# Side-chain swaps in a nanobody against a putative methionine--tRNA ligase

The target was a putative methionine--tRNA ligase from Nitrososphaerota, possibly a single domain of that protein. Its site comprised strands and loops bearing both hydrophobic and charged side chains.

Target sequence: MSESASEQFITFEEFSKVHLKIGKVIHAESMQGMKKVFKATIDLGSEQRELAVGGALHYKPEEFVGRMVVVCTNLEPKKIGSIISRGMLLAADGPEGKPVFLTITEDAPLGATIH

Starting binder, a 122-residue nanobody: EVQLVESGGGLVQPGGSLTLSCAASGSTSRIVTMAWYRQAPGKKRELVAGILNGGSTYYMDSVKGRFTISRDNAKNSVYLQMNSLRAEDTAVYYCAALVRGPDPWFFRDIYWGQGTLVTVSS

Predicted complex (target, then binder):
């Protein structure tokens, strides 16, 4: 039944350890020397953060300005290129490895918690 | 690093069938998707079918109902069963693997096989 390569269930408590919030991209630009990632500033309502965004091979950064995005806000910060990235945008795998970034179809407040 | 070896291409008549195989080796634990692409002369490479780790499949519209992608996880292999072949299916078919890097900010790497030719001729 269960097994090696099979799904392992998690509890809701385990799922709740991942903090997801709605944010808005207010700035985005290339990072010098980085082919695969660009940097973006995300407005989370109560704060703004810089994040590295994986997608530079498939997108121009300016395409992101104004997008509502799903942000994992409690990922350990990491130095990526010229910034310390404080979170990560969620995306699905698209054709040829293109990241297809998650958004919302109706408005929500910046910083709204996602469950 | 992932290596992909395709096999099963060849010459087939319209209406015929062919099975393509792709074996993955190397650092296969981080593969998240296996897929088949094809490229006809003078055309852009296009996605034909893919299969995710969880088993979900997707297909381009023109092959739905005729092609079936499947996977054998024990062999790290993916297969494309092609039925009711048409002249317009003639192309070089490429196996591709989307691989999660160790760093989540560097999205997917894609690895390609060398391709296998499928010719459908009357």
């Amino acid at each position: 039944m269960s097994e090696s390569a099979s799904e392992q269930f998690i509890t809701f408590e385990e799922f709740s350890k991942v903090h997801l919030k709605i944010g808005k991209v207010i700035h985005a630009e290339s990072m010098q020397g980085m082919k695969k990632v660009f940097k973006a500033t995300i407005d989370l309502g109560s704060e703004q953060r810089e994040l590295a965004v994986g997608g530079a091979l498939h997108y121009k950064p300016e395409e992101f300005v104004g997008r509502m995005v799903v942000v994992c806000t409690n990922l350990e910060p990491k130095k990526i290129g010229s910034i310390i990235s404080r979170g990560m945008l969620l995306a699905a795998d698209g054709p040829e490895g293109k990241p297809v970034f998650l958004t919302i179809t109706e408005d929500a407040p910046l910083g709204a918690t996602i469950h | 690093e992932v290596q992909l070896v395709e096999s099963g291409g060849g010459l087939v008549q319209p209406g015929g069938s062919l099975t393509l195989s792709c074996a993955a080796s190397g650092s296969t634990s981080r593969i998240v998707t296996m897929a088949w692409y094809r490229q006809a002369p003078g055309k852009k490479r296009e996605l034909v079918a893919g299969i995710l780790n969880g088993g979900s499949t997707y297909y381009m519209d023109s092959v739905k109902g005729r092609f079936t992608i499947s996977r054998d996880n024990a062999k790290n292999s993916v297969y494309l069963q092609m039925n009711s072949l048409r002249a317009e299916d003639t192309a070089v078919y490429y196996c591709a693997a989307l691989v999660r890097g160790p760093d989540p900010w560097f999205f997917r790497d894609i690895y390609w096989g060398q391709g296998t030719l499928v010719t459908v001729s009357s």

All structures and binding outcomes described here were computed rather than measured. Residues were numbered sequentially along each chain, without an antibody numbering scheme.

The starting binder relied mainly on CDR3. Its W105 lay among target A52, L75, K78, I80 and S85, while its D103, R108 and D109 formed salt bridges with target K78, D93 and K36, respectively. Each design was made from, and compared with, the best one so far, termed the template.

## CDR1 and the CDR3 contact surface

Design 1 introduced T33D in CDR1, where threonine had no stable contact with the target. Predicted affinity after the swap stood about level with that of the template, which was retained. D33 hydrogen-bonded to the backbone of target E96 and the binder shifted, bringing its V32, L47 and Y58 onto the target while its I110 left E96. These changes may have offset one another.

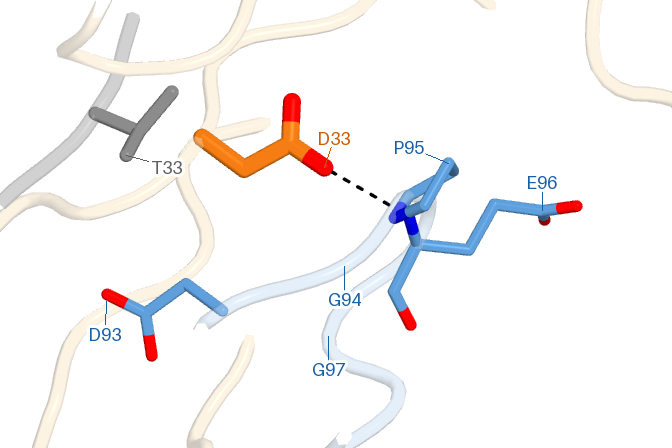
T33D beside target D93 to G97, with the old side chain in gray, the new one in orange and target residues in blue. Dashes in these pictures mark polar contacts in a single prediction; some don't hold up in repeat predictions, and the text doesn't count them.

Design 2 carried F106P, replacing a CDR3 ring that rested against target M34, V37 and I80. This swap was predicted to disfavor binding. No reliable pose emerged, but proline probably gave up hydrophobic contact and may have distorted the loop.

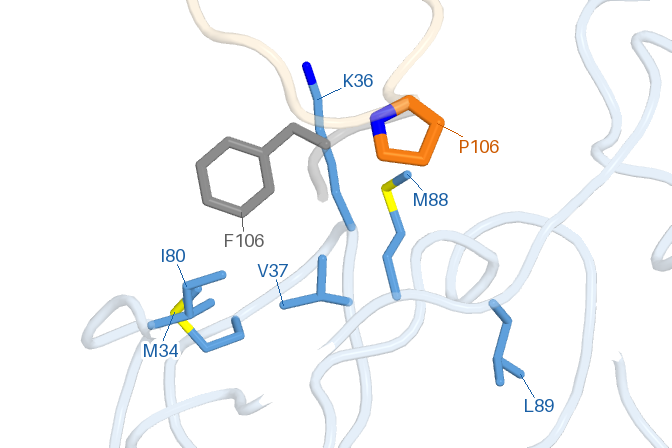
F106P laid onto the earlier design's pose, near target M34, K36, V37 and I80.

Design 3 combined T33R, L52D, G101D and I110N. Of the old residues, only I110 had a steady partner, target E96. The combination was flagged as probably tighter in the prediction and became the template. R33 hydrogen-bonded to the backbone of target D93 and G94, D101 grazed target K36, N110 stayed against E96, and D52 made no lasting contact. Binder D103 and P104 lost their packing on target K78 and M88. Arginine's reach and hydrogen-bond donors suit backbone carbonyls, although no single swap could be credited.

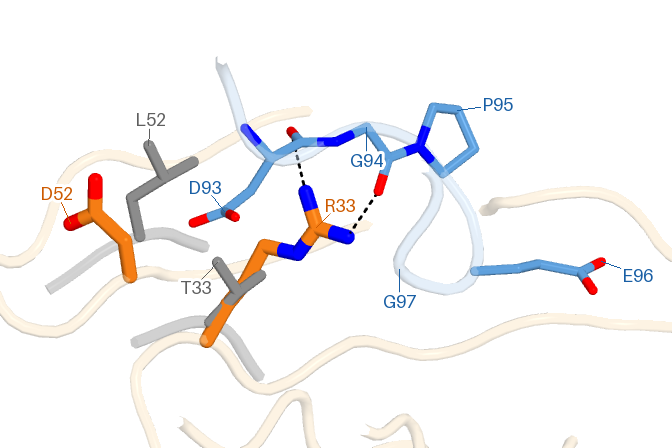
T33R and L52D, shown with target D93 to G97.

Design 4 made the swaps L98N, W105S, F106Y and D109E. L98 had touched target D93, W105 the pocket around L75, I80 and M88, F106 target V37, and D109 target K36. In terms of predicted binding, the result was far inferior to the template. The binder could not be placed with confidence. Trading two hydrophobic residues for small polar ones plausibly removed important packing.

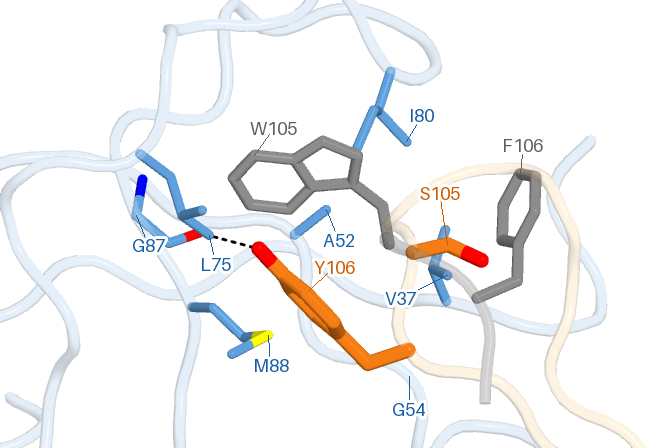
W105S and F106Y among target V37, A52, L75, I80 and M88.

Design 5 comprised R33H, D103S, D109Y and N110D. The old residues had engaged, in order, the target's D93 and G94 backbone, K78, K36 and E96. Computed affinity fell far below that of the template, and the pose was uncertain. Removing two salt bridges together with the arginine may have been too much to absorb.

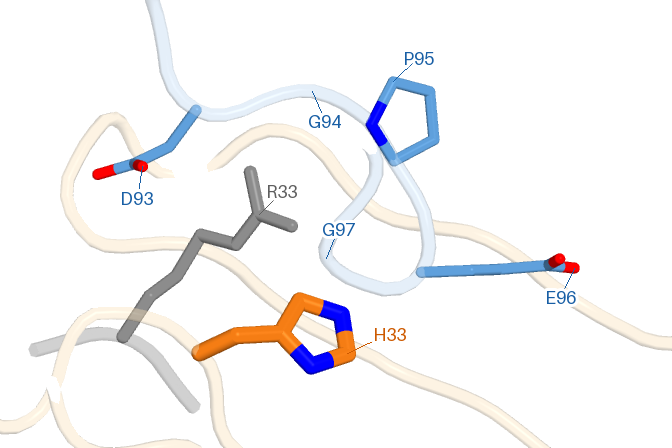
R33H near target D93, G94 and E96.

## The CDR3 tip and the surface around target I80

Design 6 introduced F107G, removing a ring that lay against target G54, A91 and P99. The swap was predicted to favor binding and was carried forward. G107 had no stable partner, but binder P104 regained contact with target M88. The contacts alone hardly explained the gain; glycine may have let the loop settle with less strain.

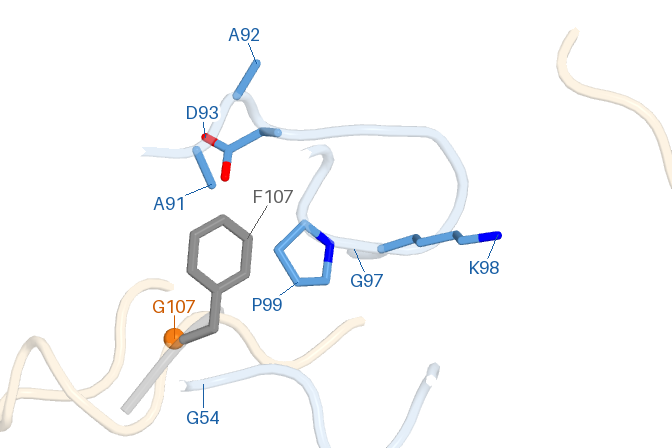
F107G beside target G54, A91, D93 and P99.

Design 7 carried F106Y, at a ring then touching target M34 and V37. The prediction marked it as probably indistinguishable from the template, so phenylalanine stayed. Y106 kept both contacts and also reached target I80. The aromatic ring apparently did the work, with little gain or cost from the hydroxyl.

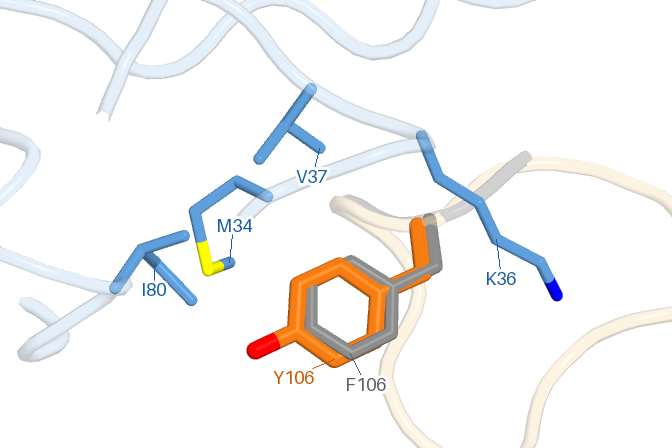
F106Y with target M34, K36, V37 and I80.

Design 8 made the swap P104Q, where proline had rested on target M88. For binding the target, this was expected to leave the binder far inferior to the template. Q104 found no steady partner and the pose shifted, costing binder W105 its packing against target A52 and I80 and its hydrogen bond to S85. Proline's constrained backbone probably helped aim the neighboring tryptophan into its pocket.

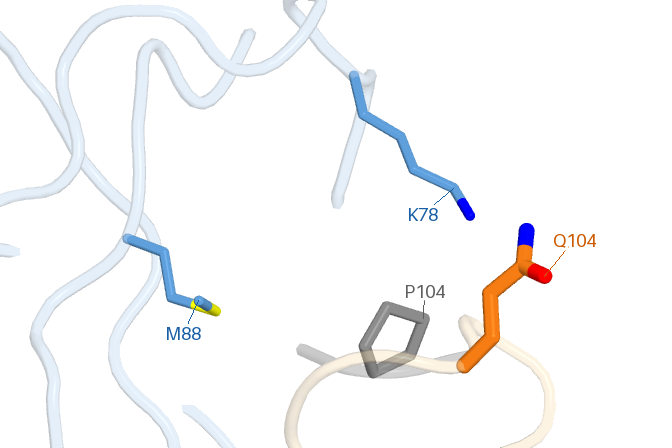
P104Q near target K78 and M88.

Design 9 introduced D103E, lengthening an acid that formed a salt bridge with target K78. Modelled affinity stood above that of the template, and this design replaced it. E103 kept the bridge and also packed against target K78 and I80. Binder F106 gained contact with target K36, while P104 drew back from M88. The extra methylene likely added packing without sacrificing the charge pair.

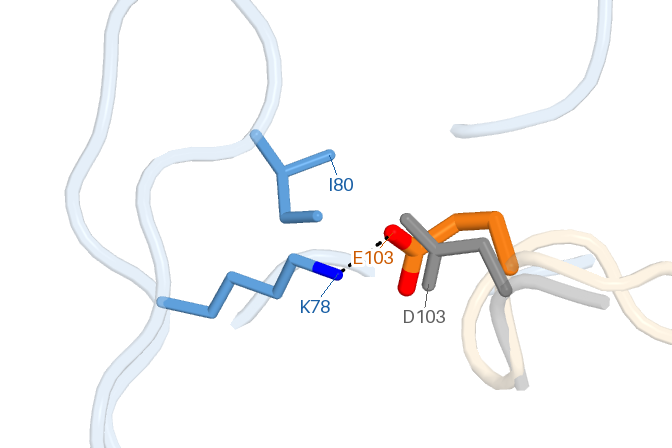
D103E beside target K78 and I80.

Design 10 combined V32A, R33Y, D101Y and W105L. V32 had grazed target D93, R33 had bonded to the D93 and G94 backbone, D101 by then paired with target K36, and W105 filled its pocket. Together the swaps were predicted to disfavor binding strongly. No dependable pose was obtained. Leucine's side chain cannot hydrogen-bond as tryptophan's can, and the tyrosines removed two charges, so several losses may have compounded.

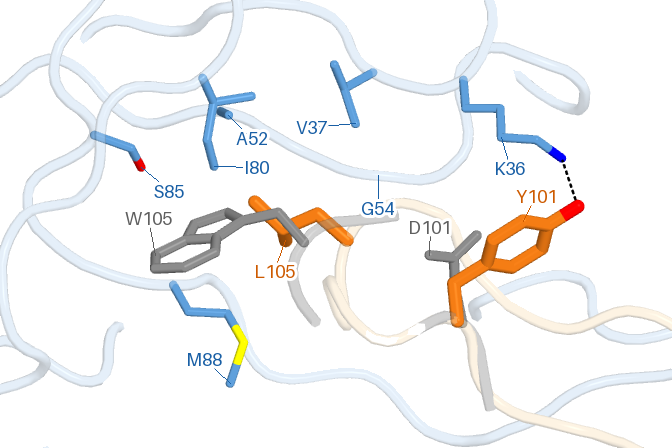
W105L and D101Y with target K36, A52, I80, S85 and M88.

Design 11 carried F106L, where the ring had spanned target M34, K36 and V37. The calculation flagged it as probably looser than the template. L106 retained K36 and V37 but lost M34, suggesting that hydrophobicity alone was insufficient and that this patch suited the breadth of an aromatic ring.

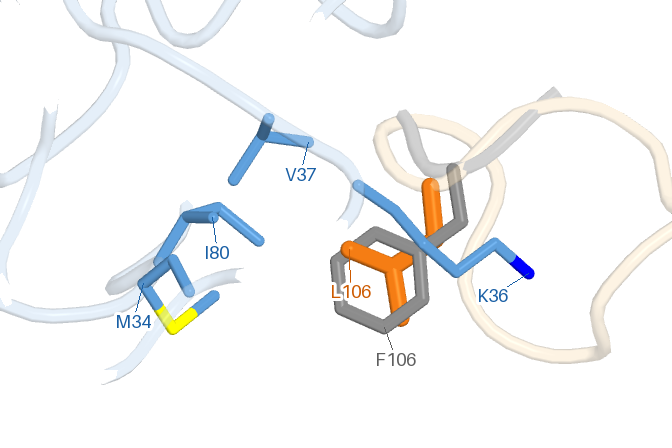
F106L beside target M34, K36, V37 and I80.

## The target's D93 to G97 segment

Design 12 made the swap L98I, at a leucine lying against target D93 and G97. In predicted binding, the variant was inferior to the template. I98 touched target E96 and G97 instead, and binder R33 lost its hydrogen bonds to the D93 and G94 backbone. Branching closer to the main chain probably disturbed the fit on which the arginine depended.

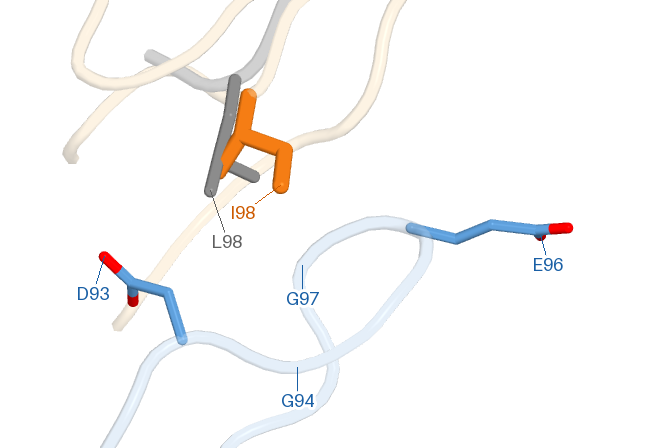
L98I with target D93, G94, E96 and G97.

Design 13 comprised R33T, P102E, P104I and N110I. R33 had held the target's D93 and G94 backbone, P102 had no regular partner, P104 brushed target M88, and N110 lay on E96. Expected affinity stood far below that of the template. T33 and E102 made no stable contacts, I104 met target V37 and I80, and I110 remained on E96. In the shifted pose, binder F106 reached target G54, I80 and M88, whereas E103 lost both K78 and I80. The new hydrophobic contacts seemingly could not repay the lost polar ones.

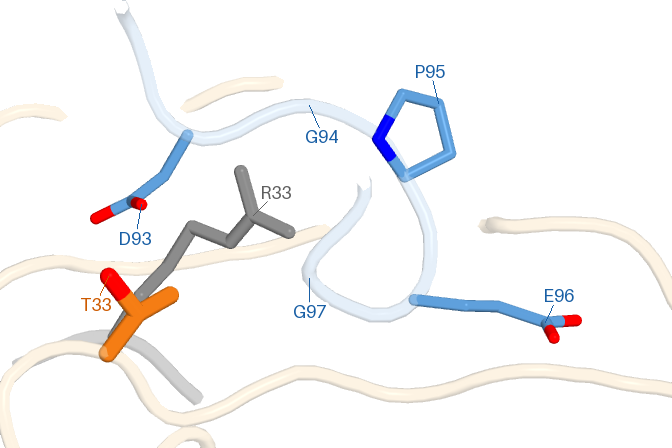
R33T beside target D93 to G97.

Design 14 combined R33K, N53D, L98I and F106S. R33 and L98 had engaged the target's D93 to G97 segment, N53 had skimmed target M1 and E3, and F106 had covered M34, K36 and V37. These swaps were computed to weigh heavily against binding, and no trustworthy pose resulted. L98I had been unfavorable alone, and losing the aromatic ring probably added to the cost.

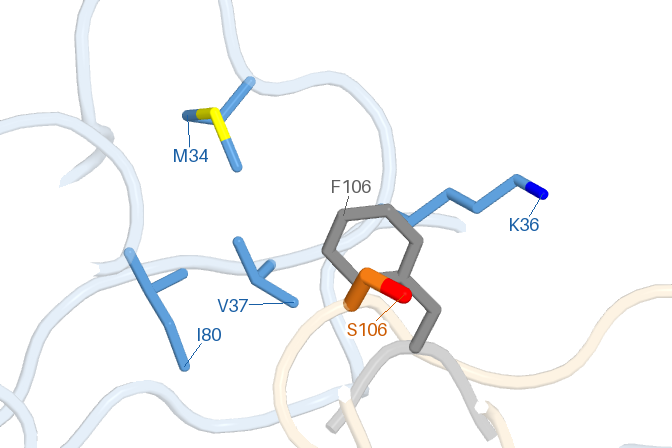
F106S near target M34, K36, V37 and I80.

## The tryptophan pocket and target K78

Design 15 introduced W105Y, F106Y, D109T and N110D. W105 had occupied the pocket, hydrogen-bonding to target S85 and the G87 backbone. F106 had covered the patch around target V37, D109 had paired with K36, and N110 had touched E96. The set was flagged as probably indistinguishable in predicted affinity, and the template was kept. Y105 preserved the hydrogen bonds and much of the packing, and Y106 covered the same patch. T109 only grazed K36, while D110 added a hydrogen bond to the target's G97 backbone. Tyrosine thus appeared able to stand in for tryptophan, although gains and losses may have cancelled.

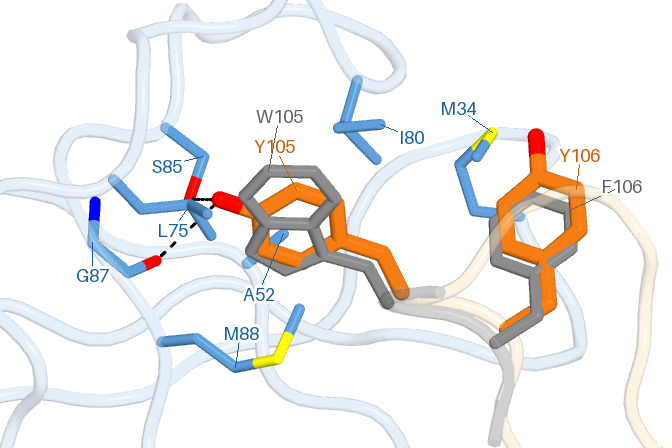
W105Y and F106Y among target M34, A52, I80, S85, G87 and M88.

Design 16 carried N53W, L98R, E103Y and N110K. N53 had lightly touched target M1 and E3, L98 had met D93 and G97, E103 had engaged K78 and I80, and N110 had rested on E96. In terms of modelled binding, the variant was far inferior to the template. Its placement was unresolved. Added bulk and the loss of the acid facing K78 may have outweighed any attraction between the new positive charges and the target's acidic segment.

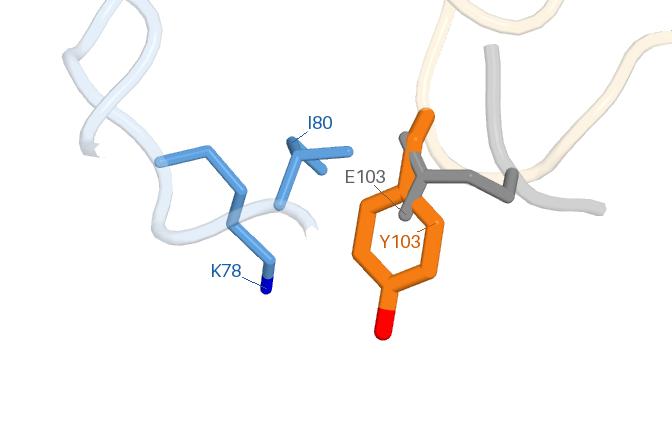
E103Y beside target K78 and I80.

Design 17 made the swaps L98I, E103D, P104G and D109E. L98 had contacted target D93 and G97, the two acids had paired with target K78 and K36, and P104 had brushed M88. Predicted affinity lay far below that of the template, with no credible pose. Although mostly conservative, the set repeated one unfavorable swap, reversed a favorable one and removed the proline's constraint, and these effects plausibly accumulated.

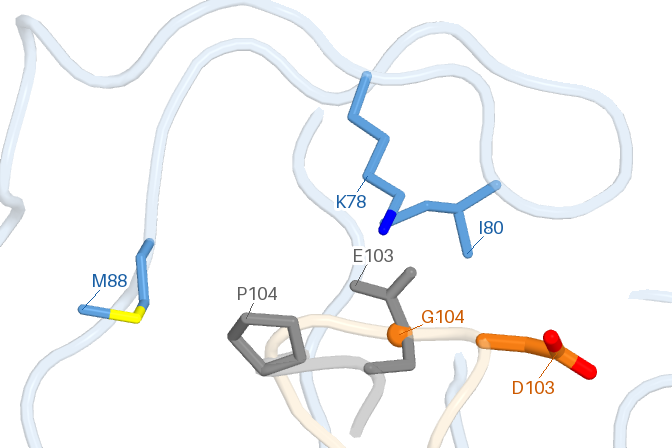
E103D and P104G with target K78, I80 and M88.

Design 18 introduced W105N alone. The tryptophan had contacted target A52, L75, K78, I80, S85 and M88, with hydrogen bonds to S85 and the G87 backbone. The swap was predicted to disfavor binding. N105 hydrogen-bonded to the backbone of target A52, G54 and G87 and still touched A52, I80 and M88, while binder F106 gained I80. Contact with L75, K78 and S85 was lost, however, suggesting that new polar bonds did not compensate for an underfilled pocket.

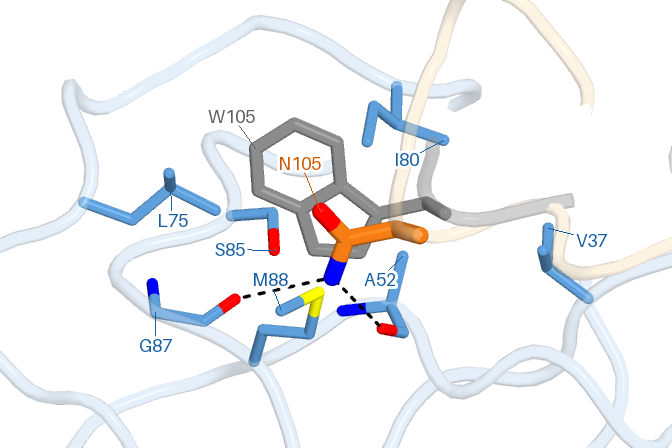
W105N among target A52, L75, I80, S85, G87 and M88.

Design 19 combined L98R, P102D, E103D and N110I. L98 had lain against target D93 and G97, P102 had no steady contact, E103 had engaged target K78 and I80, and N110 had touched E96. The prediction flagged this design as probably much looser than the template. With no reliable pose, contacts could not explain the result, though the shorter acid at 103 and crowding at 98 were plausible contributors.

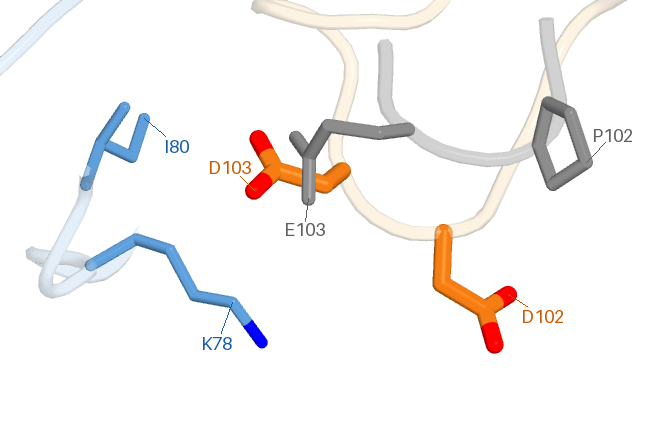
E103D and P102D near target K78 and I80.

## The interface as a whole

The best binder overall was design 9, which carried T33R, L52D, G101D, D103E, F107G and I110N. It was predicted to bind far better than the starting nanobody, and its interface was modelled with moderate confidence.

Final sequence: EVQLVESGGGLVQPGGSLTLSCAASGSTSRIVRMAWYRQAPGKKRELVAGIDNGGSTYYMDSVKGRFTISRDNAKNSVYLQMNSLRAEDTAVYYCAALVRDPEPWFGRDNYWGQGTLVTVSS

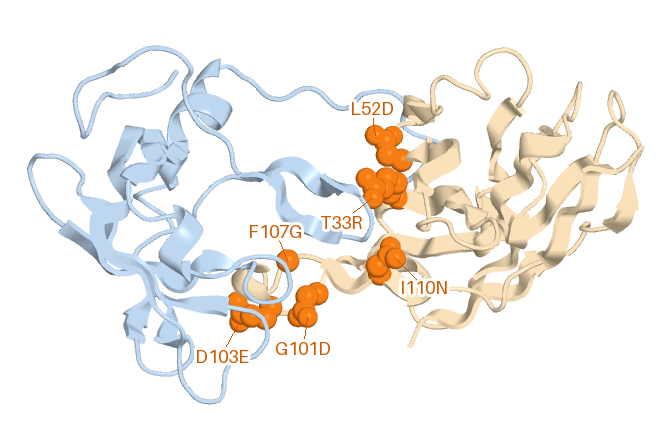
The whole final complex, with the target in pale blue, the binder in pale orange and side chains that differ from the start as orange spheres.

The predictions favored a binder with two aromatic anchors in CDR3. Position 105 suited a large ring able to fill the pocket and hydrogen-bond to target S85 and G87, either tryptophan or, in one combination, tyrosine. Position 106 suited phenylalanine or tyrosine against target M34, K36 and V37. Proline at 104 and glycine at 107 were preferred on either side, probably for the loop shape they allowed.

Around these anchors, the favored binder matched the target's charges. Glutamate at 103 served target K78 better than aspartate, R108 paired with target D93, and D101 and D109 faced target K36, although the D109 bridge was dispensable in one combination. Along the target's D93 to G97 segment, the best design used arginine at 33, a swap never tested alone, and leucine at 98, with binder Y37, N110 and W112 against E96. The predictions argued against non-aromatic residues at 105 or 106, isoleucine at 98, replacing the proline at 104, and stripping out the contacts of R33 and the acid at 103 together.